Side-chain changes in a minibinder against a Nocardioides DUF4333 protein

The target is a DUF4333 domain-containing protein from an unclassified Nocardioides, and the sequence used may be just one domain of it. Its binding site combines the edge of a β-sheet with the face of a neighbouring helix. All structures and binding changes described here are a computer model's predictions, not experimental observations.

Target sequence: MKTSRTLVVVAVTALATLAACGDSTLEVEQTDVEEQISSGVAEKAGTTPEVSCPGDLTGEVGEEMRCSATVGSDAYGVSVKVTDVDGKDVDFSWLVDEEPGDAPS

Starting binder, 82 residues: DRKDDKYDTFIIEYDPEAEVEVIPRDTDDDSVTFTIENGQLEITVKAPGLYELDVIITPPDDDGAPDDKRKLRRIFIGRFKL

Co-folded model of the target and the binder:
């Protein structure tokens, strides 16, 4: 029995193919950065924001990234900077601020 | 290569005519330093940890505006190794 479902499975297989192989570039996973910020804010402020970063953080000193943190209907800017790289360990800093015009869009 | 280069520093802009007060909320505050100049608050994080700063910005008194125009900005900072 030939069905269009067989053709759909082939298309889905093509979708599954090609997540890039691991790169040699040292990066901190986007979700790990987001979780660190969310967890740190929760510990200090008692409220867990939803943190959204644009991607992985490149593990190179001086790399910068801007994320957003949302608490209810309020959005805050987050500045992220890589401060040190020690072997495979990336030391980064983040700052969440109720900004006066420095929020990421 | 100095460890106090600018990549461990955050810059927050404010009205250069406003008065700014920074209140570290942590007892071990020598790990975070700050400089206030020319409408820029520079915050340097020297050690891993979680930090909270209250930044109180008082706009210049211009024509009988109430003193309660002060703005409080809570700033949360982390430094962490992953």
């Amino acid at each position: 029995m030939k069905t269009s479902r067989t053709l759909v499975v082939v298309a889905v297989t093509a979708l599954a193919t090609l997540a890039a192989c691991g790169d040699s570039t040292l990066e901190v996973e986007q979700t790990d950065v987001e979780e660190q910020i969310s967890s740190g804010v929760a510990e200090k402020a008692g409220t867990t924001p939803e943190v959204s970063c644009p991607g992985d953080l490149t593990g190179e000193v001086g790399e910068e990234m801007r994320c957003s943190a949302t608490v209810g209907s309020d959005a805050y800017g987050v500045s992220v900077k890589v401060t040190d790289v020690d072997g495979k360990d990336v030391d980064f800093s983040w700052l969440v601020d109720e900004e006066p015009g420095d929020a990421p869009s | 290569d100095r460890k106090d280069d600018k990549y461990d520093t955050f810059i927050i802009e404010y009205d250069p005519e406003a008065e700014v007060e920074v209140i570290p909320r942590d007892t071990d505050d020598d790990s975070v330093t700050f400089t206030i100049e020319n409408g820029q608050l520079e915050i340097t994080v020297k050690a891993p940890g979680l930090y909270e700063l209250d930044v109180i910005i008082t706009p210049p008194d211009d024509d009988g505006a109430p003193d309660d125009k002060r703005k409080l900005r809570r700033i949360f900072i982390g430094r962490f190794k992953l």

The binder's last strand, strand 6, pairs with the target's backbone at Val90, Phe92, Trp94 and Val96. Binder strand 1 lies over the target's sheet, and strand 5 meets the helix near target Lys44. Each mutant is built on the incumbent, the best design so far, and compared with it. Changed residues always belong to the binder, and the partners they touch belong to the target.

Mutant 1 is p.Leu50Tyr/p.Lys71Asn/p.Phe80Asn. Leu50, in strand 5, rests against Gly40, Glu43, Lys44 and Trp94. In strand 6, Lys71 has no lasting partner, while Phe80 touches Gln36 and pairs with the backbone of Phe92. Under these changes, predicted affinity moves upward, and the mutant becomes the incumbent. Tyr50 keeps leucine's partners and adds hydrogen bonds to Gln36 and the Lys44 backbone. Asn80 retains the strand pairing and hydrogen-bonds to Gln36 and Trp94, while Asn71 stays out of contact. Polar groups probably suit this partly polar surface, though no single change can be credited.

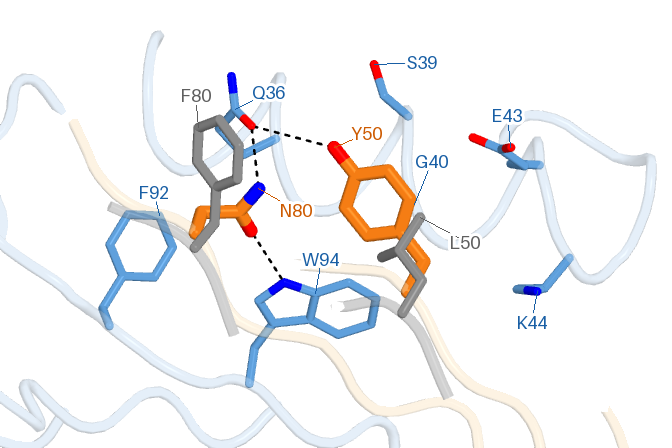
Binder changes p.Leu50Tyr/p.Phe80Asn near target Gln36, Lys44 and Trp94, with old side chains gray, new ones orange and target residues blue. Dashes in these pictures mark polar contacts in a single prediction; only those that persist from model to model count as bonds in the text.

Mutant 2 is p.Arg79Asp/p.Asn80Gln, both in strand 6. Arg79 forms a salt bridge with Asp91, and Asn80 bonds to Gln36 and Trp94. The predicted binding call is a large loss. Asp79 turns to Ser93, giving up the bridge, and Gln80 keeps the backbone pairing but not the side-chain hydrogen bonds. An acid near Asp91 and an overlong amide could both contribute.

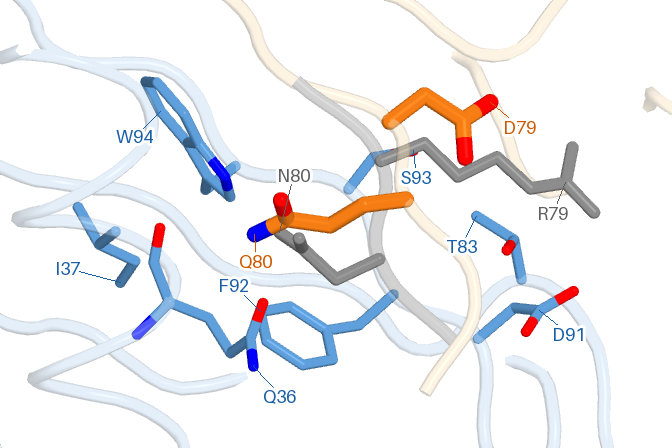
Binder changes p.Arg79Asp/p.Asn80Gln with target Gln36, Asp91, Ser93 and Trp94.

Mutant 3 is p.Phe10Ser/p.Tyr50His/p.Arg73Tyr. Phe10, in strand 1, covers Ser79, Lys81 and Ser93 through Leu95 on the target's sheet. Tyr50 lies on the helix, and Arg73, in strand 6, now bridges to Glu99. Set against the incumbent, this variant is a weaker predicted binder. Ser10 only grazes Leu95, His50 bonds to Glu43 instead of Gln36, and Tyr73 replaces the salt bridge with a hydrogen bond. Losing the ring's broad coverage at position 10 is one plausible cost.

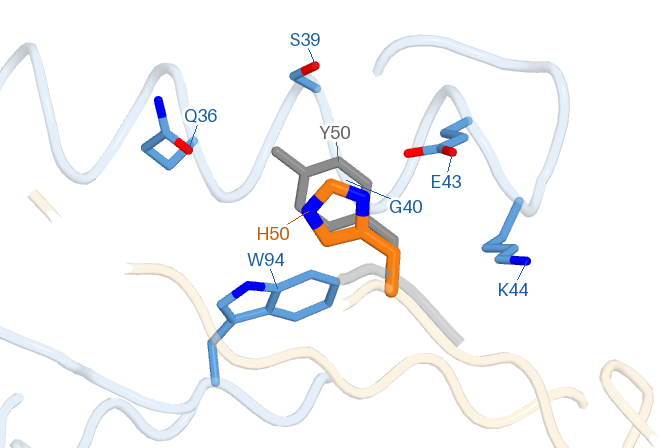
Binder change p.Tyr50His with target Gln36, Gly40, Glu43, Lys44 and Trp94.

Mutant 4 is p.Ile12Val/p.Glu52Pro/p.Phe76Met. Ile12, in strand 1, touches Leu95, and Glu52, in strand 5, brushes Lys44. Phe76, in strand 6, sits against Lys44, Ala45 and Val96. The changes leave the modelled hold on the target much looser. Val12 scarcely reaches Leu95, Pro52 touches Lys44, and Met76 gains Val41 but loses its packing against Ala45 and Val96. Thinner hydrophobic contact may be responsible, as may proline, which lacks the backbone NH that strands use for pairing.

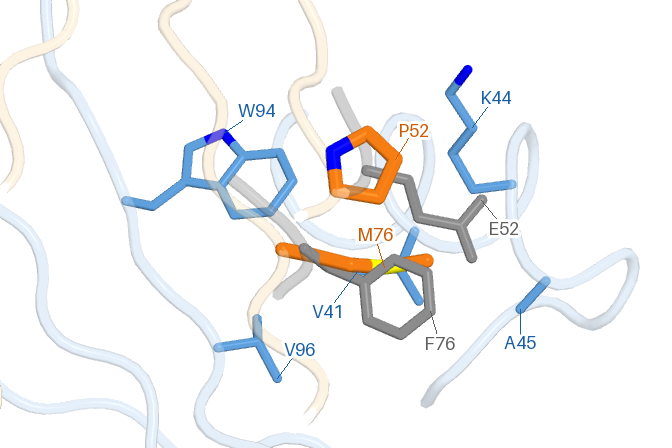
Binder changes p.Glu52Pro/p.Phe76Met with target Val41, Lys44, Ala45 and Val96.

Mutant 5 is p.Gly78Leu/p.Arg79Gln. Gly78, midway along strand 6, pairs with the backbone of Trp94, and Arg79 bridges to Asp91. Predicted affinity falls sharply. The model finds no reliable arrangement for the complex, so new contacts cannot be read. There may be no room for a side chain at position 78, and neutral glutamine cannot form a salt bridge.

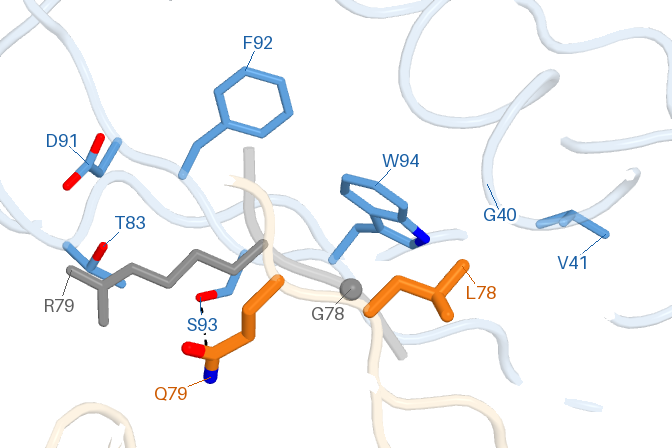
Binder changes p.Gly78Leu/p.Arg79Gln with target Gly40, Val41, Asp91 and Trp94.

Mutant 6 is p.Lys81Ser/p.Leu82Glu, at the end of strand 6. Binder Lys81 lies against Asp89 and Asp91. Leu82 nestles among Val28, Asp32, Gln36 and Phe92 and pairs with the Val90 backbone. The computed call is a large loss of binding. Ser81 hardly reaches Asp91, and Glu82 has no stable partner. A carboxylate probably fits poorly in a partly hydrophobic niche bordered by Asp32, and serine removes a positive charge beside the aspartates.

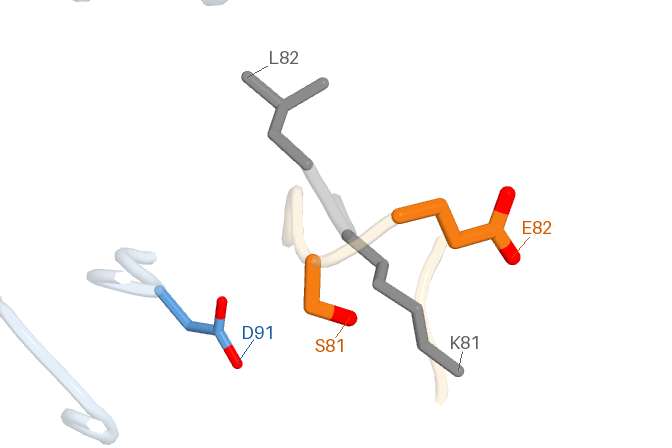
Binder changes p.Lys81Ser/p.Leu82Glu near target Asp91, with the old binder superimposed on the new position.

Mutant 7 is p.Phe10Trp/p.Tyr51Phe. Phe10 spans the sheet from Ser79 to Leu95, while Tyr51, in strand 5, only skims Lys44. This variant is predicted to bind much more weakly than the incumbent. Trp10 keeps the old partners and adds Val80, and Phe51 still skims Lys44. Elsewhere, binder Ile12 loses Leu95 and binder Tyr14 loses Glu98. The contacts at the changed positions do not explain the drop.

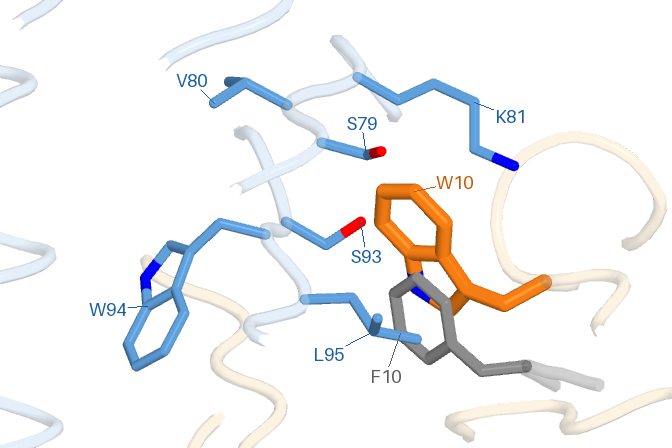
Binder change p.Phe10Trp with target Ser79, Val80, Lys81 and Ser93 through Leu95.

Mutant 8 is p.Phe10Ile/p.Ile75Lys/p.Asn80Leu. Phe10 covers the sheet, Ile75 in strand 6 touches Glu98, and Asn80 bonds to Gln36 and Trp94. Together the changes leave the predicted hold far looser. No dependable complex emerges. Isoleucine lacks the flat ring and leucine's side chain cannot hydrogen-bond, but the share of each change is unknown.

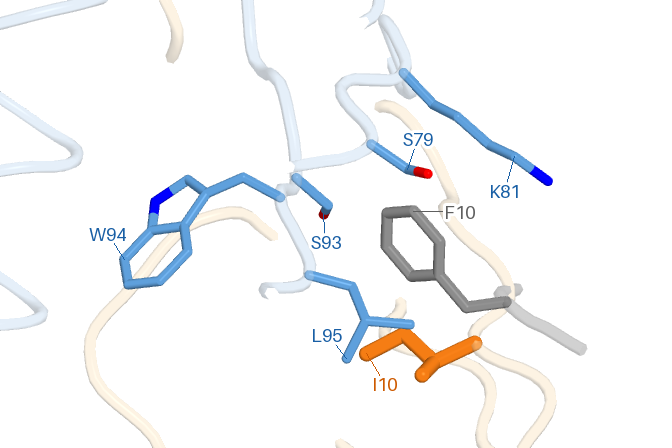
Binder change p.Phe10Ile, overlaid on the earlier complex, with target Ser79, Lys81 and Leu95.

Mutant 9 is p.Phe10Met/p.Gly78Val/p.Arg79Gly. The old residues provide the ring on the sheet, the pairing with Trp94 and the bridge to Asp91, respectively. Under these changes, modelled affinity moves steeply downward. The binder again has no trustworthy placement. Branched valine could crowd the strand junction, although the missing ring and charge may matter too.

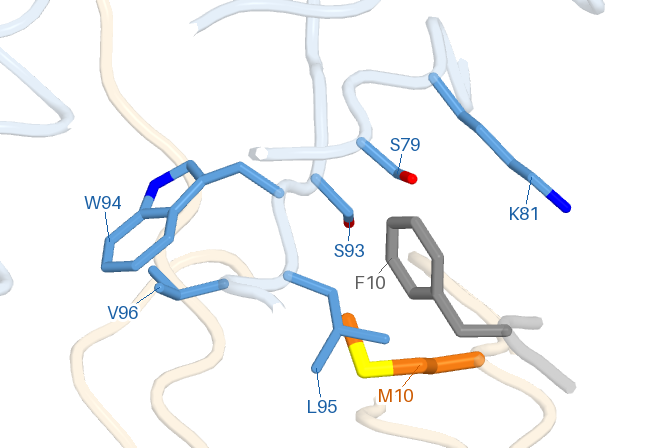
Binder change p.Phe10Met, overlaid on the earlier complex, with target Ser79, Lys81 and Leu95.

Mutant 10 is p.Thr9Ile/p.Phe10Trp/p.Leu82Glu. Thr9, in strand 1, makes a backbone hydrogen bond to target Lys81, Phe10 lies on the sheet, and Leu82 fills the niche by Val28 and Phe92. The predicted call is a heavy loss. Ile9 and Trp10 preserve their predecessors' contacts, but the binder shifts and Glu82 only brushes Asp89, Val90 and Asp91. The vacated niche is the likeliest cause, echoing mutant 6.

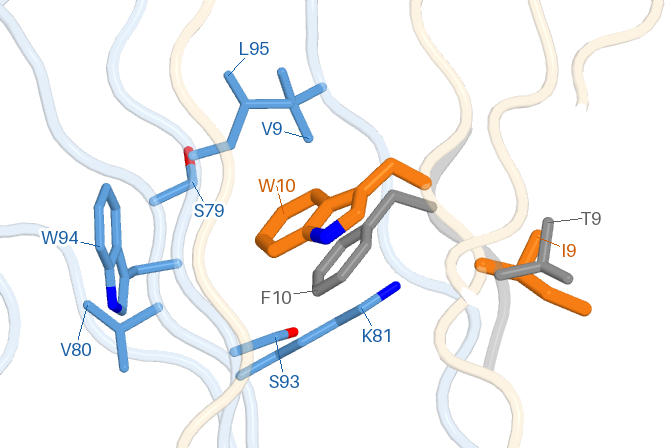
Binder changes p.Thr9Ile/p.Phe10Trp with target Ser79, Lys81 and Leu95, the old binder superimposed on the new position.

Mutant 11 is p.Asp1Ser/p.Phe10Trp. Asp1, in the N-terminal loop, has no regular partner, and Phe10 covers Ser79, Lys81 and Ser93 through Leu95 of the target. Set against the incumbent, this variant is a stronger predicted binder and takes its place. Ser1 stays out of contact. Trp10 adds Val80 and a hydrogen bond to Ser93, which was absent in mutants 7 and 10. A broad indole with its own hydrogen-bond donor plausibly suits this patch. Tryptophan is never tried alone, however, and its mixed results suggest that the accompanying changes matter.

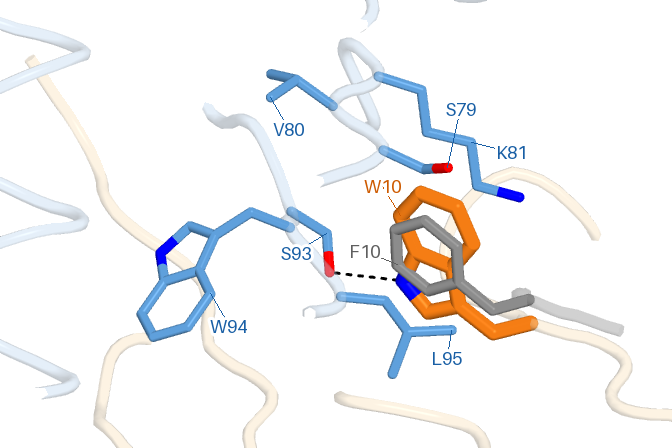
Binder change p.Phe10Trp with target Ser79, Val80, Lys81 and Ser93 through Leu95.

Mutant 12 is p.Ile12Tyr/p.Lys81Arg. Ile12 rests on Leu95, and binder Lys81 lies along Asp89 and Asp91. The pair leaves the computed hold looser. Tyr12 abandons Leu95 for Pro104 and a hydrogen bond to Asp97, Arg81 forms a salt bridge with Asp91, and binder Tyr14 loses Glu98. New contacts with the target's possibly flexible tail may not repay those given up.

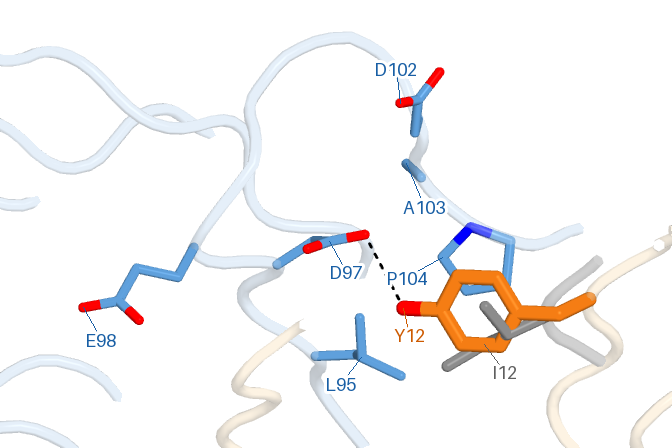
Binder change p.Ile12Tyr with target Leu95, Asp97, Glu98 and Pro104.

Mutant 13 is p.Gly78Leu/p.Asn80Arg. Gly78 now makes backbone hydrogen bonds to Ser93 as well as Trp94, and Asn80 links Gln36 and Trp94. Predicted affinity drops a long way. The model cannot place the binder with any certainty. Both replacements add bulk along the paired strand and may keep the backbones apart.

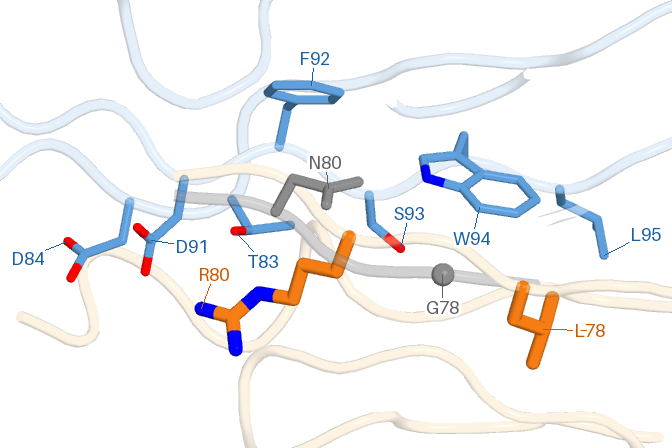
Binder changes p.Gly78Leu/p.Asn80Arg, overlaid on the earlier complex, with target Asp91 through Leu95.

Mutant 14 is p.Tyr50Leu/p.Arg73Lys/p.Gly78Pro. Tyr50 touches Gly40, Glu43, Lys44 and Trp94, Arg73 bridges to Glu99, and Gly78 pairs with Trp94. The modelled binding call is a large loss. The binder slides, Leu50 loses Trp94, Lys73 loses the bridge, and Pro78 makes only glancing contact with Phe92 and Ser93. Proline cannot donate a backbone hydrogen bond, and like leucine and valine it occupies space that glycine probably needs to leave free.

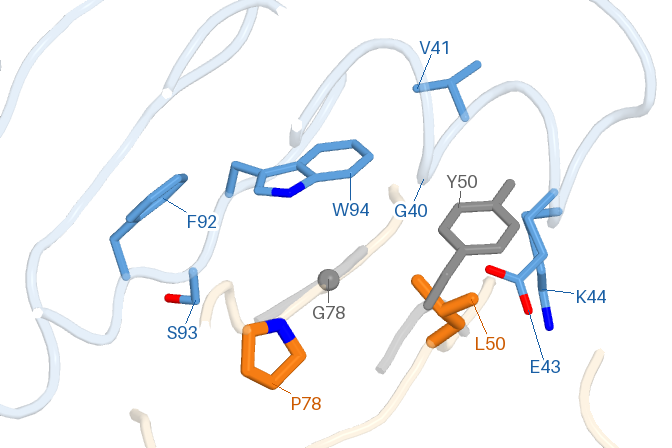
Binder changes p.Tyr50Leu/p.Gly78Pro with target Gly40, Glu43, Lys44 and Trp94.

Mutant 15 is p.Arg73Ala/p.Arg74Met, in strand 6. Arg73 touches Glu98 and bridges to Glu99, while Arg74 just reaches Glu98. This variant is expected to bind far more weakly than the incumbent. The binder moves so that Ala73 pairs with the Val96 backbone, and Met74 lightly touches Trp94 through Val96. Positive charge facing the acidic loop may help keep the strand in register.

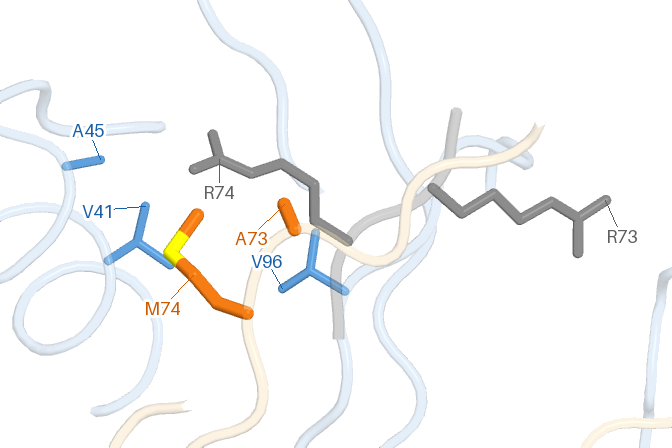
Binder changes p.Arg73Ala/p.Arg74Met with target Val41, Ala45 and Val96, the old binder superimposed on the new position.

Mutant 16 is p.Glu52Tyr/p.Leu82Glu. Glu52 brushes Lys44, and Leu82 sits among Val28, Asp32, Gln36 and Phe92. These changes leave the predicted hold much looser. Tyr52 settles against Lys44, but Glu82 finds no lasting partner, and binder Tyr7 loses Val61, Gly62 and Thr83. The recurring loss with glutamate points to the empty niche.

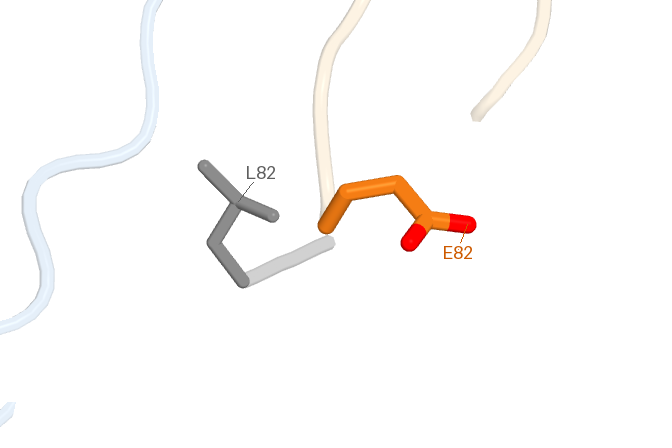
Binder change p.Leu82Glu, with the old binder superimposed on the new position and no target residue within drawing range.

Mutant 17 is p.Arg79Ile/p.Lys81Glu. Arg79 bridges to Asp91 and now also hydrogen-bonds to Thr83, while binder Lys81 flanks Asp89 and Asp91. Computed affinity moves far downward. Ile79 merely grazes Phe92 and Ser93, and Glu81 is out of contact. Removing one positive charge and reversing another probably turns attraction to this acidic patch into repulsion.

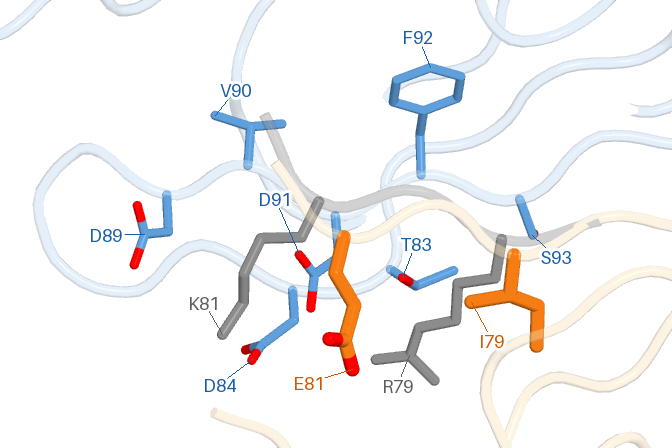
Binder changes p.Arg79Ile/p.Lys81Glu with target Thr83, Asp89, Asp91 and Ser93.

Mutant 18 is p.Arg2Ala/p.Leu82Asp. Arg2, in the N-terminal loop, has no consistent partner, whereas Leu82 fills its niche and pairs with Val90. The predicted call is a large loss. Ala2 remains away from the target, the binder shifts, and Asp82 scarcely touches Asp91. The shorter acid appears to suit the niche no better than glutamate.

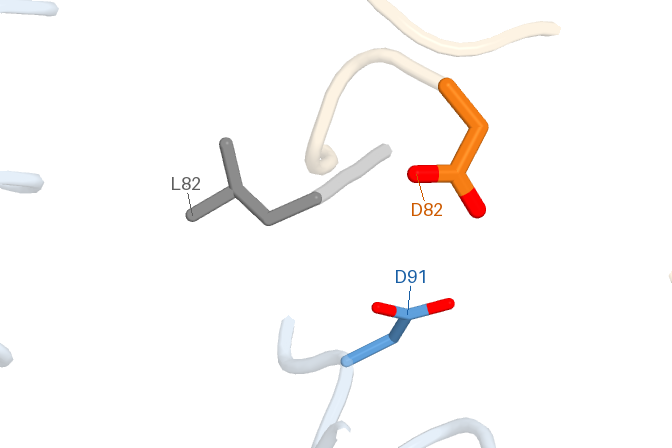
Binder change p.Leu82Asp near target Asp91, with the old binder superimposed on the new position.

The best design overall is mutant 11, which carries p.Asp1Ser/p.Phe10Trp/p.Leu50Tyr/p.Lys71Asn/p.Phe80Asn relative to the start. It is predicted to bind far better than the starting binder, and its interface is modelled with confidence.

Final sequence: SRKDDKYDTWIIEYDPEAEVEVIPRDTDDDSVTFTIENGQLEITVKAPGYYELDVIITPPDDDGAPDDKRNLRRIFIGRNKL

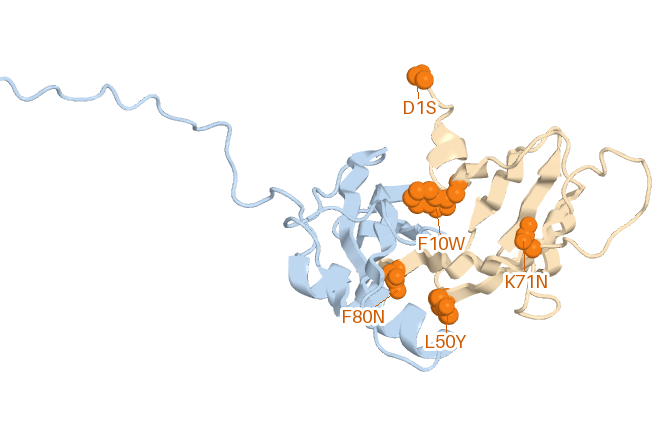
The whole final complex, with the target pale blue, the binder pale orange and side chains that differ from the start as orange spheres.

Since every mutant combines changes, the preferences of single positions are inferences. Above all, the predictions favor an intact binder strand paired with target Val90 through Val96. That strand has Phe76 against target Lys44, Ala45 and Val96, glycine at 78 where space seems tight, and a short amide at 80 bonded to target Gln36 and Trp94. It ends with hydrophobic Leu82 beside target Val28 and Phe92. Positive side chains are favored at binder positions 79 and 81, facing target Asp89 and Asp91, and arginine at 73, facing target Glu99.

Beyond that strand, the predictions favor a large aromatic at binder position 10, with tryptophan preferred in the design where it bonds to target Ser93. They also favor Ile12 on target Leu95 and Tyr50 against the helix. They disfavor acids at 82, anything larger than glycine at 78, bulkier residues at 80, loss of the positive charges, and non-aromatic residues at 10.